Shaping a helical minibinder against a bacterial carrier domain

A serine in an Asp-Ser-Leu motif is the landmark of this site on the target, a carrier domain-containing protein from Bacteroidota. Beside it lies a hydrophobic patch with a charged rim. The structures and outcomes described here all come from computation, and none reflects a measured affinity.

Target sequence: MADTAVREALKDRLTERLSRLGLTPDDLTDDLDLVRSGILDSLSFVDLITDLEGATGKQVDLERALGHRKATTVAGVISMFVDA

Starting binder, 72 residues: NFFALFSKSEQKIIMDILRQILKAIADAIFERMRRAEKEEEEEKEKLLEEIRELLKEFEVYLNMLRETFKLQ

Modelled complex:
Amino acid sequence: MADTAVREALKDRLTERLSRLGLTPDDLTDDLDLVRSGILDSLSFVDLITDLEGATGKQVDLERALGHRKATTVAGVISMFVDA
Amino acid sequence: NFFALFSKSEQKIIMDILRQILKAIADAIFERMRRAEKEEEEEKEKLLEEIRELLKEFEVYLNMLRETFKLQ
Repeated sequence: MADTAVREALKDRLTERLSRLGLTPDDLTDDLDLVRSGILDSLSFVDLITDLEGATGKQVDLERALGHRKATTVAGVISMFVDA
Repeated sequence: NFFALFSKSEQKIIMDILRQILKAIADAIFERMRRAEKEEEEEKEKLLEEIRELLKEFEVYLNMLRETFKLQ
């Protein structure tokens, strides 16, 4: 339930970028890797994370952040955020 | 907040610089993550340690960006 706000904010932030690639927010399945797929690069990933912190009032937990294989999937990104 | 000493335009420049630094660190982390998936034992452990060091640096600059963002 807490993850719903982050998921919706993620969809909102990615809608325009997805549209330019011919995709929709429905294409954001949990195991889709946002960086390896080319949807995001390092630049846009950092911007996304900071935008999501502002939009949701949550912070990235660096223990959950980068450093594991699935960190940059849709589910991985959502899981980085904890109540501040 | 140290960043309150700067004008709004200066704060935006500082935020841009911090974003560039964070992007470089993230790029280094992603590259090592991809390499670590392909490696075994000793080399993988070495890459994971490098990632941990890069995450420490990432945290420093992310905290600075968070502090500057609060002023917006």

The binder's first helix sets Phe30 against target Val35, Ser42, Phe45 and Thr72, while its second helix reaches target Glu53, Leu62 and Leu66. All substitutions are in the binder. Each variant is made from and compared with the baseline, the best design so far.

What happens with Arg19 to Asn and Ala26 to Leu, both in the first helix? Arg19 forms a salt bridge with target Asp47, and Ala26 only grazes target Ser42 and Val46.

Result: The variant is expected to be a much weaker binder, with no reliable placement on the target. Asparagine cannot form the salt bridge, a plausible cause, though the two substitutions are not separated here.

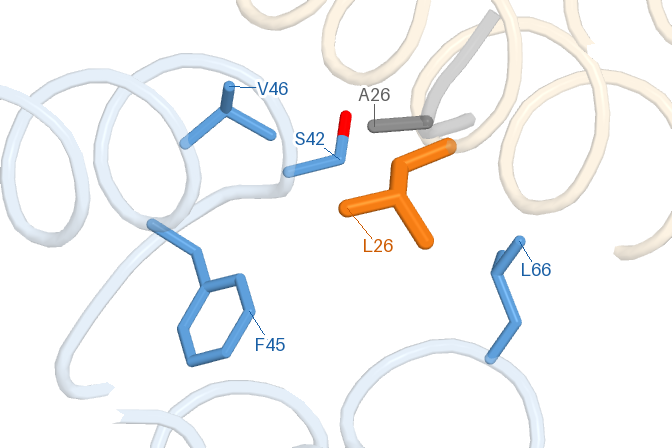
Ala26 to Leu near target Ser42, Phe45, Val46 and Leu66, with the old side chain gray, the new one orange and target residues blue. Each close-up shows one of several predicted models, with close polar atoms joined by dashes; the description keeps to bonds found in a majority of the models.

How about Arg19 to Tyr with Arg66 to Thr? Arg19 pairs with target Asp47. On the second helix, Arg66 pairs with target Glu53, rests against target Gln59 and hydrogen-bonds to the backbone of target Val60.

Result: The pair is predicted to be very harmful, leaving the binding mode uncertain. Removing two positive partners for the acidic rim is the likely cost.

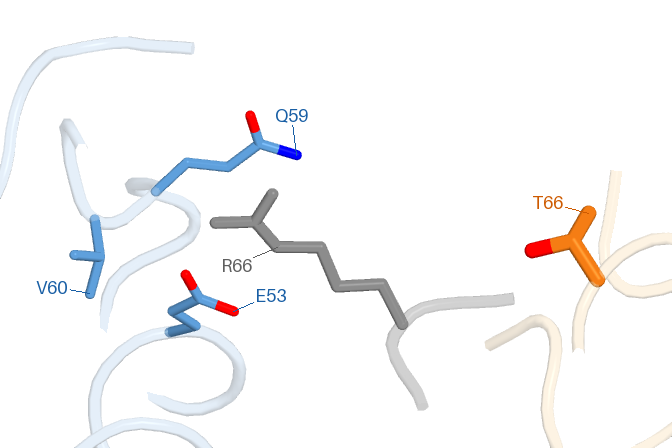
Arg66 to Thr, overlaid on the baseline pose, with target Glu53, Gln59 and Val60.

What if Ala26 to Leu comes with Leu48 to Glu? Ala26 skims target Ser42 and Val46, and Leu48, on the second helix, brushes target Gly67.

Result: This is expected to be a much stronger binder and becomes the baseline. In a shifted pose, Leu26 nestles against target Ser42, Phase45 and Val46, and Glu48 forms a salt bridge with target Arg69. Both the fuller packing and the new charge pair may contribute.

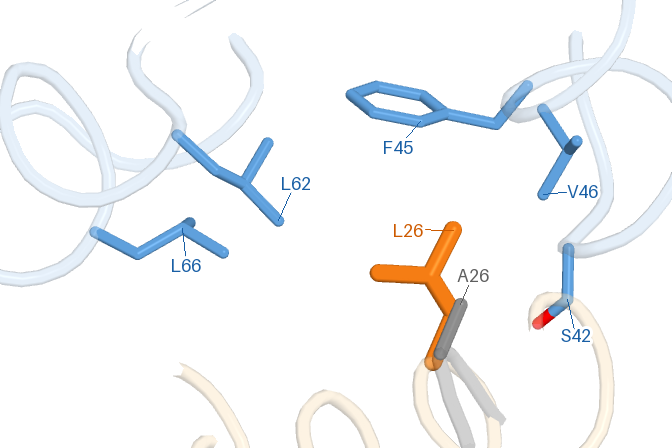
Ala26 to Leu among target Ser42, Phase45, Val46, Leu62 and Leu66.

What do Arg34 to Phe in the first helix and Lys70 to Ala in the second do? Neither original residue keeps a lasting contact with the target.

Result: Together they are predicted to be harmful. Phe34 reaches target Asp33, Val35 and Arg36, but the binder moves, parting Leu22 from target Val46 and Leu26 from target Phe45. The contacts gained may not repay that lost central packing.

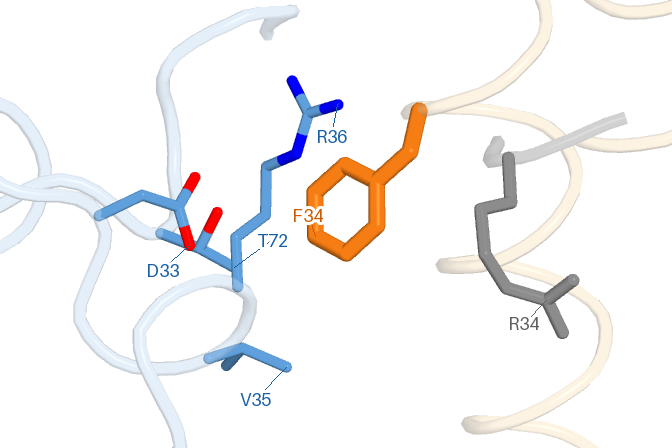
Arg34 to Phe beside target Asp33, Val35, Arg36 and Thr72.

And Arg34 to Phe with Leu55 to Ala? Arg34 has no regular partner, whereas Leu55, on the second helix, lies against target Leu62, Glu63 and Leu66.

Result: A weaker binder is expected. Phe34 meets the same three target residues and adds a backbone hydrogen bond to target Arg36, while Ala55 keeps only target Glu63. The pose shifts and the same central contacts go, which may again be the reason.

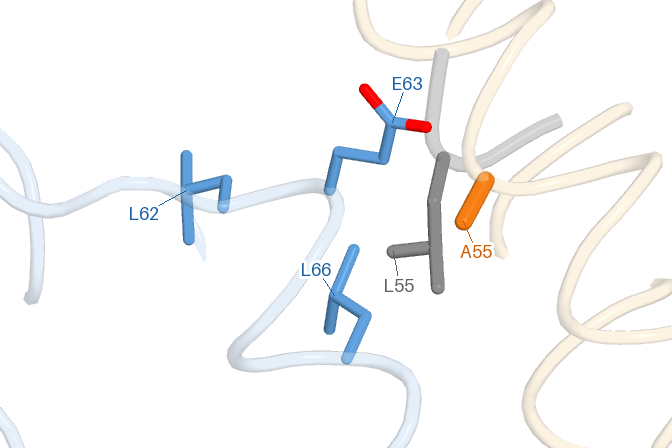
Leu55 to Ala facing target Leu62, Glu63 and Leu66.

How do two aromatics fare, Glu48 to Phe and Leu55 to Tyr? Glu48 holds the salt bridge to target Arg69, and Leu55 covers target Leu62, Glu63 and Leu66.

Result: The combination is predicted to be harmful. Phe48 hardly reaches target Arg69, and Tyr55 retains only target Leu62. The rings seem to give up a charge pair without fitting any better.

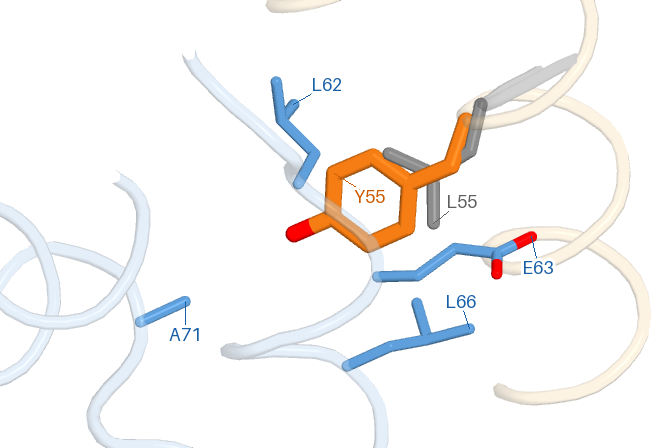
Leu55 to Tyr with target Leu62, Glu63, Leu66 and Ala71.

What if Phe69 to Ile joins Arg34 to Phe and Leu55 to Ala? Leu55 touches target Leu62, Glu63 and Leu66, but neither Arg34 nor Phe69, near the second helix's end, has a steady partner.

Result: The trio is predicted to be helpful and becomes the baseline. Ile69 settles on target Thr50, Phe34 on target Val35 and Arg36, and Ala55 on target Glu63. The other two substitutions lost ground without Ile69, so it makes the difference in this setting. Perhaps its smaller side chain lets the helix seat better, as Leu26 now keeps target Phase45 contact and adds target Leu66.

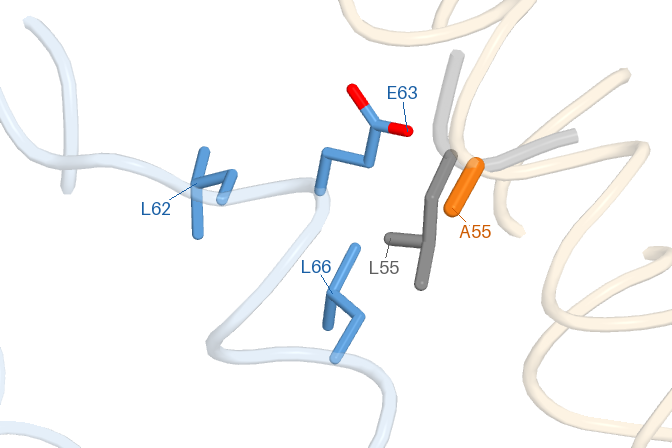
Leu55 to Ala alongside target Leu62, Glu63 and Leu66.

What follows from Asp27 to His, Phe30 to Met and Arg66 to Tyr? Asp27 hydrogen-bonds to target Ser42, Phe30 fills the patch beside it, and Arg66 links to target Glu53, Gln59 and Val60.

Result: A far weaker binder is expected, and no dependable pose emerges. Three well-connected residues change at once, so the blame cannot be assigned.

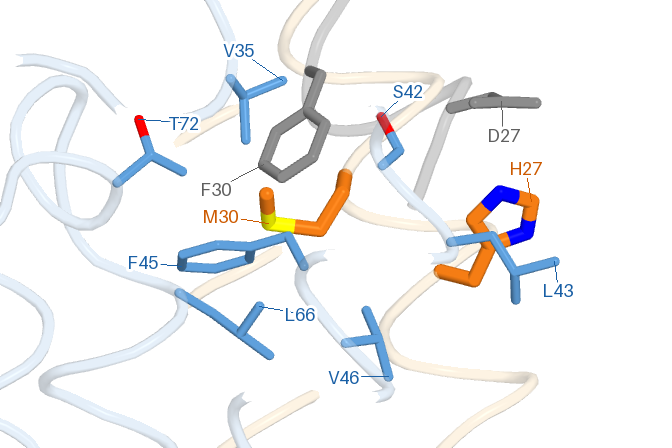
Phe30 to Met and Asp27 to His near target Val35, Ser42, Leu43, Phe45 and Thr72.

What about Lys12 to Arg, Asp27 to Ser and Glu59 to Ala? Lys12 makes no steady contact, and Asp27 bonds to target Ser42. Glu59 touches target Glu63 and bonds to its backbone, but sits near the like charge of target Asp61.

Result: These are predicted to be very harmful, with no trustworthy placement. One possibility is that short, neutral serine cannot replace aspartate at target Ser42.

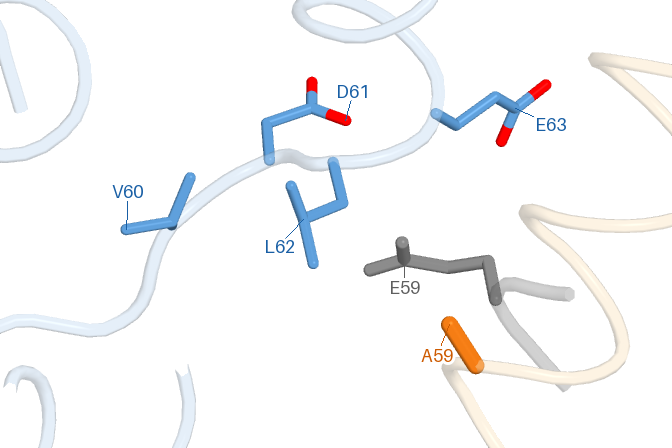
Glu59 to Ala, overlaid on the baseline pose, with target Val60, Asp61, Leu62 and Glu63.

How does the binder respond to Asp27 to Glu and Ala55 to Gly? Asp27 bonds to target Ser42, and Ala55 touches target Glu63.

Result: The variant is expected to bind much more weakly, and its pose is unresolved. Glutamate may be too long for the hydrogen bond, and flexible glycine may loosen the second helix.

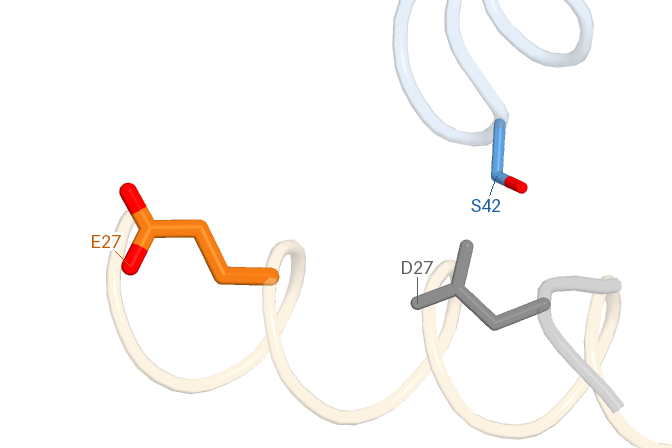
Asp27 to Glu, overlaid on the baseline pose, beside target Ser42.

What comes of Arg19 to Phe, Glu37 to Tyr and Asn63 to Tyr? Arg19 leans on target Leu43 and pairs with target Asp47, Glu37 pairs with target Arg36, and Asn63 grazes target Gln59.

Result: The set is predicted to be severely harmful and yields no convincing complex. Trading two salt bridges for neutral rings probably suits the charged rim poorly.

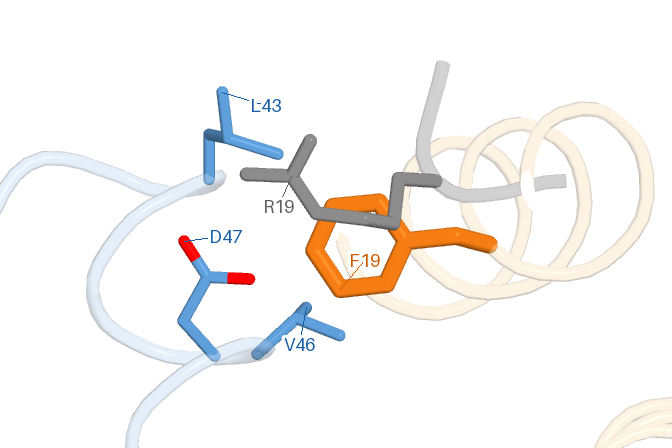
Arg19 to Phe near target Leu43, Val46 and Asp47.

What if the second helix takes Ala55 to Tyr, Arg66 to Thr and Ile69 to Thr? Ala55 touches target Glu63, Arg66 holds target Glu53, Gln59 and Val60, and Ile69 meets target Thr50.

Result: This is expected to be a weaker binder. Tyr55 adds target Leu62 in a shifted pose, but neither threonine keeps a partner, suggesting that the helix's end loses its grip.

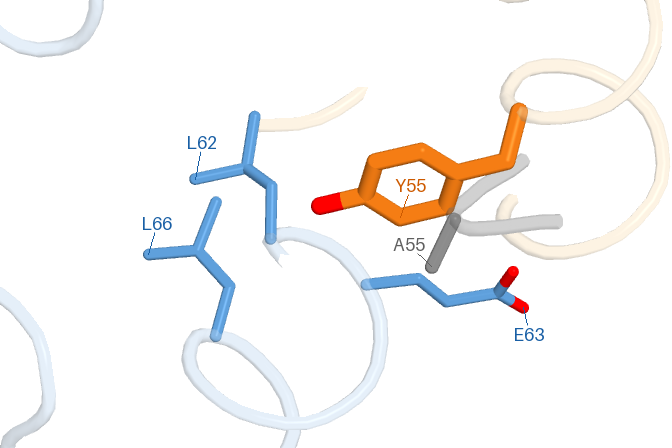
Ala55 to Tyr with target Leu62, Glu63 and Leu66.

What is the effect of Leu26 to Tyr and Asn63 to Thr? Leu26 sits among target Ser42, Phe45 and Leu66, while Asn63 just reaches target Gln59.

Result: The predicted harm is large. Tyr26 keeps target Ser42 and Phe45 but not target Leu66, and target Ser42 loses Phe30's packing and its backbone hydrogen bond with Asp27. The larger ring may crowd its neighbors.

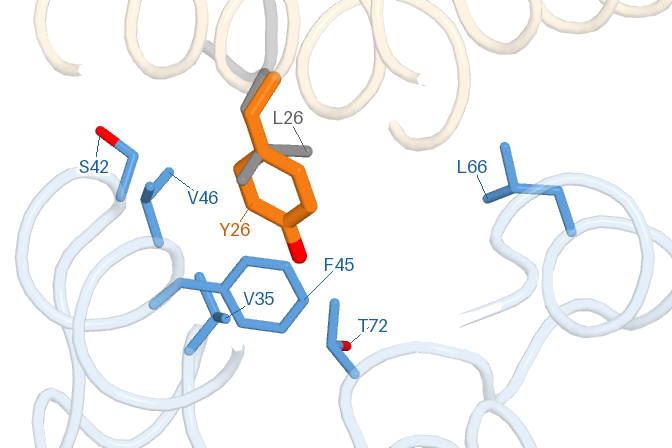
Leu26 to Tyr among target Val35, Ser42, Phe45, Val46, Leu66 and Thr72.

How do Ile17 to Glu, Glu41 to Gly and Glu59 to Ser play out? Ile17 in the first helix and Glu41 in the loop lack steady target contacts. Glu59 holds target Glu63 while lying near negatively charged target Asp61.

Result: They are predicted to be helpful, and all three enter the baseline. Ser59 only brushes target Glu63, and the other two still have no partner. Relief of charge repulsion may contribute, but no new contact explains the gain.

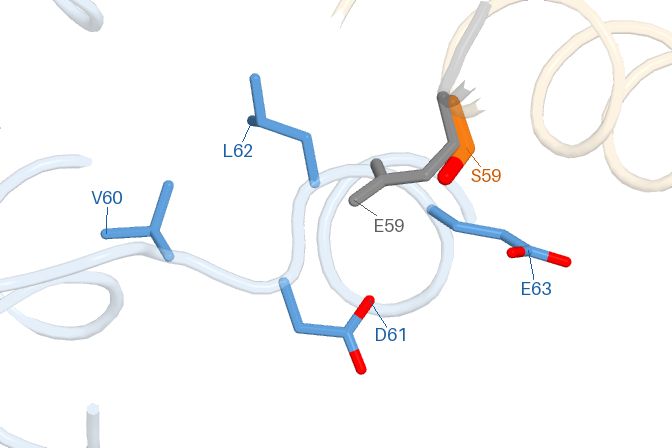
Glu59 to Ser beside target Val60, Asp61, Leu62 and Glu63.

What happens with Arg19 to Met, Leu26 to Trp and Leu62 to Tyr? Arg19 engages target Leu43 and Asp47, Leu26 touches target Ser42, Phe45 and Leu66, and binder Leu62 meets the target's own Leu62.

Result: A much weaker binder is expected. Tyr62 gains a hydrogen bond to target Glu53, but Met19 lacks the salt bridge. Trp26 spreads over target Val35, Ser42, Phe45 and Thr72, apparently displacing binder Phe30, which loses target Ser42 and Phe45.

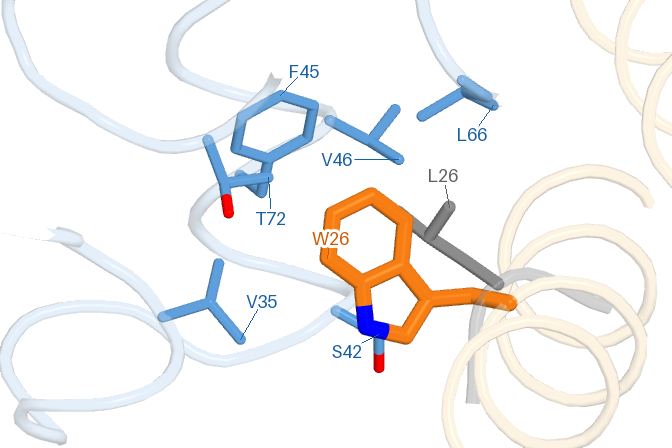
Leu26 to Trp with target Val35, Ser42, Phe45, Val46, Leu66 and Thr72.

What about Arg19 to Gln, Phe30 to Met and Leu65 to Phe? Arg19 pairs with target Asp47, Phe30 covers target Val35, Ser42, Phe45 and Thr72, and Leu65 skims target Val46 and Thr50.

Result: The three are predicted to be very harmful. Phe65 presses on target Val46 and Thr50, but Gln19 offers target Asp47 only a neutral hydrogen bond, and Met30 misses target Ser42 and Phe45. Those losses probably outweigh the added packing.

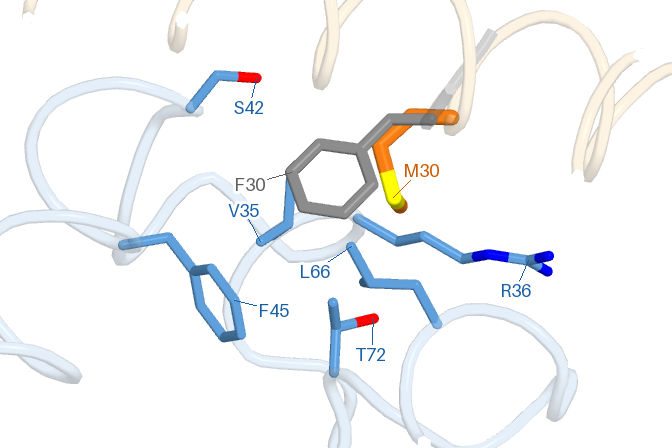
Phe30 to Met among target Val35, Arg36, Ser42, Phe45, Leu66 and Thr72.

The best design carries Glu17, Leu26, Phe34, Gly41, Glu48, Ala55, Ser59 and Ile69. Its interface is confidently modelled, and it is expected to be a much stronger binder than the start.

Final sequence: NFFALFSKSEQKIIMDELRQILKAILDAIFERMFRAEKEEGEEKEKLEEEIRELAKEFSVYLNMLRETIKLQ

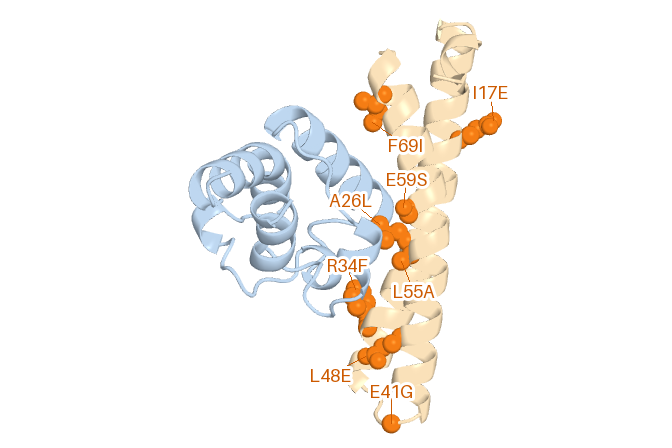
The whole final complex, with the target pale blue, the binder pale orange and side chains that differ from the start as orange spheres.

At the center of this site, the predictions favor a close fit around target Ser42 and Phe45: leucine at binder position 26, a hydrogen-bonding aspartate at 27 and phenylalanine at 30. Binder Leu22, Phe58 and Leu62 extend the hydrophobic surface, and Ile69 reaches target Thr50. Binder Phe34 and Ala55 come out ahead only in company with Ile69.

At the rim, they favor opposite charges: binder Arg19 for target Asp47, Arg66 for target Glu53, and Glu37 for target Arg36. A small neutral residue at binder position 59 may suit nearby target Asp61. The predictions argue against large rings at binder positions 26 and 55, and against replacing Arg19, Asp27, Phe30 or Arg66, although each of those changes was tried only alongside others.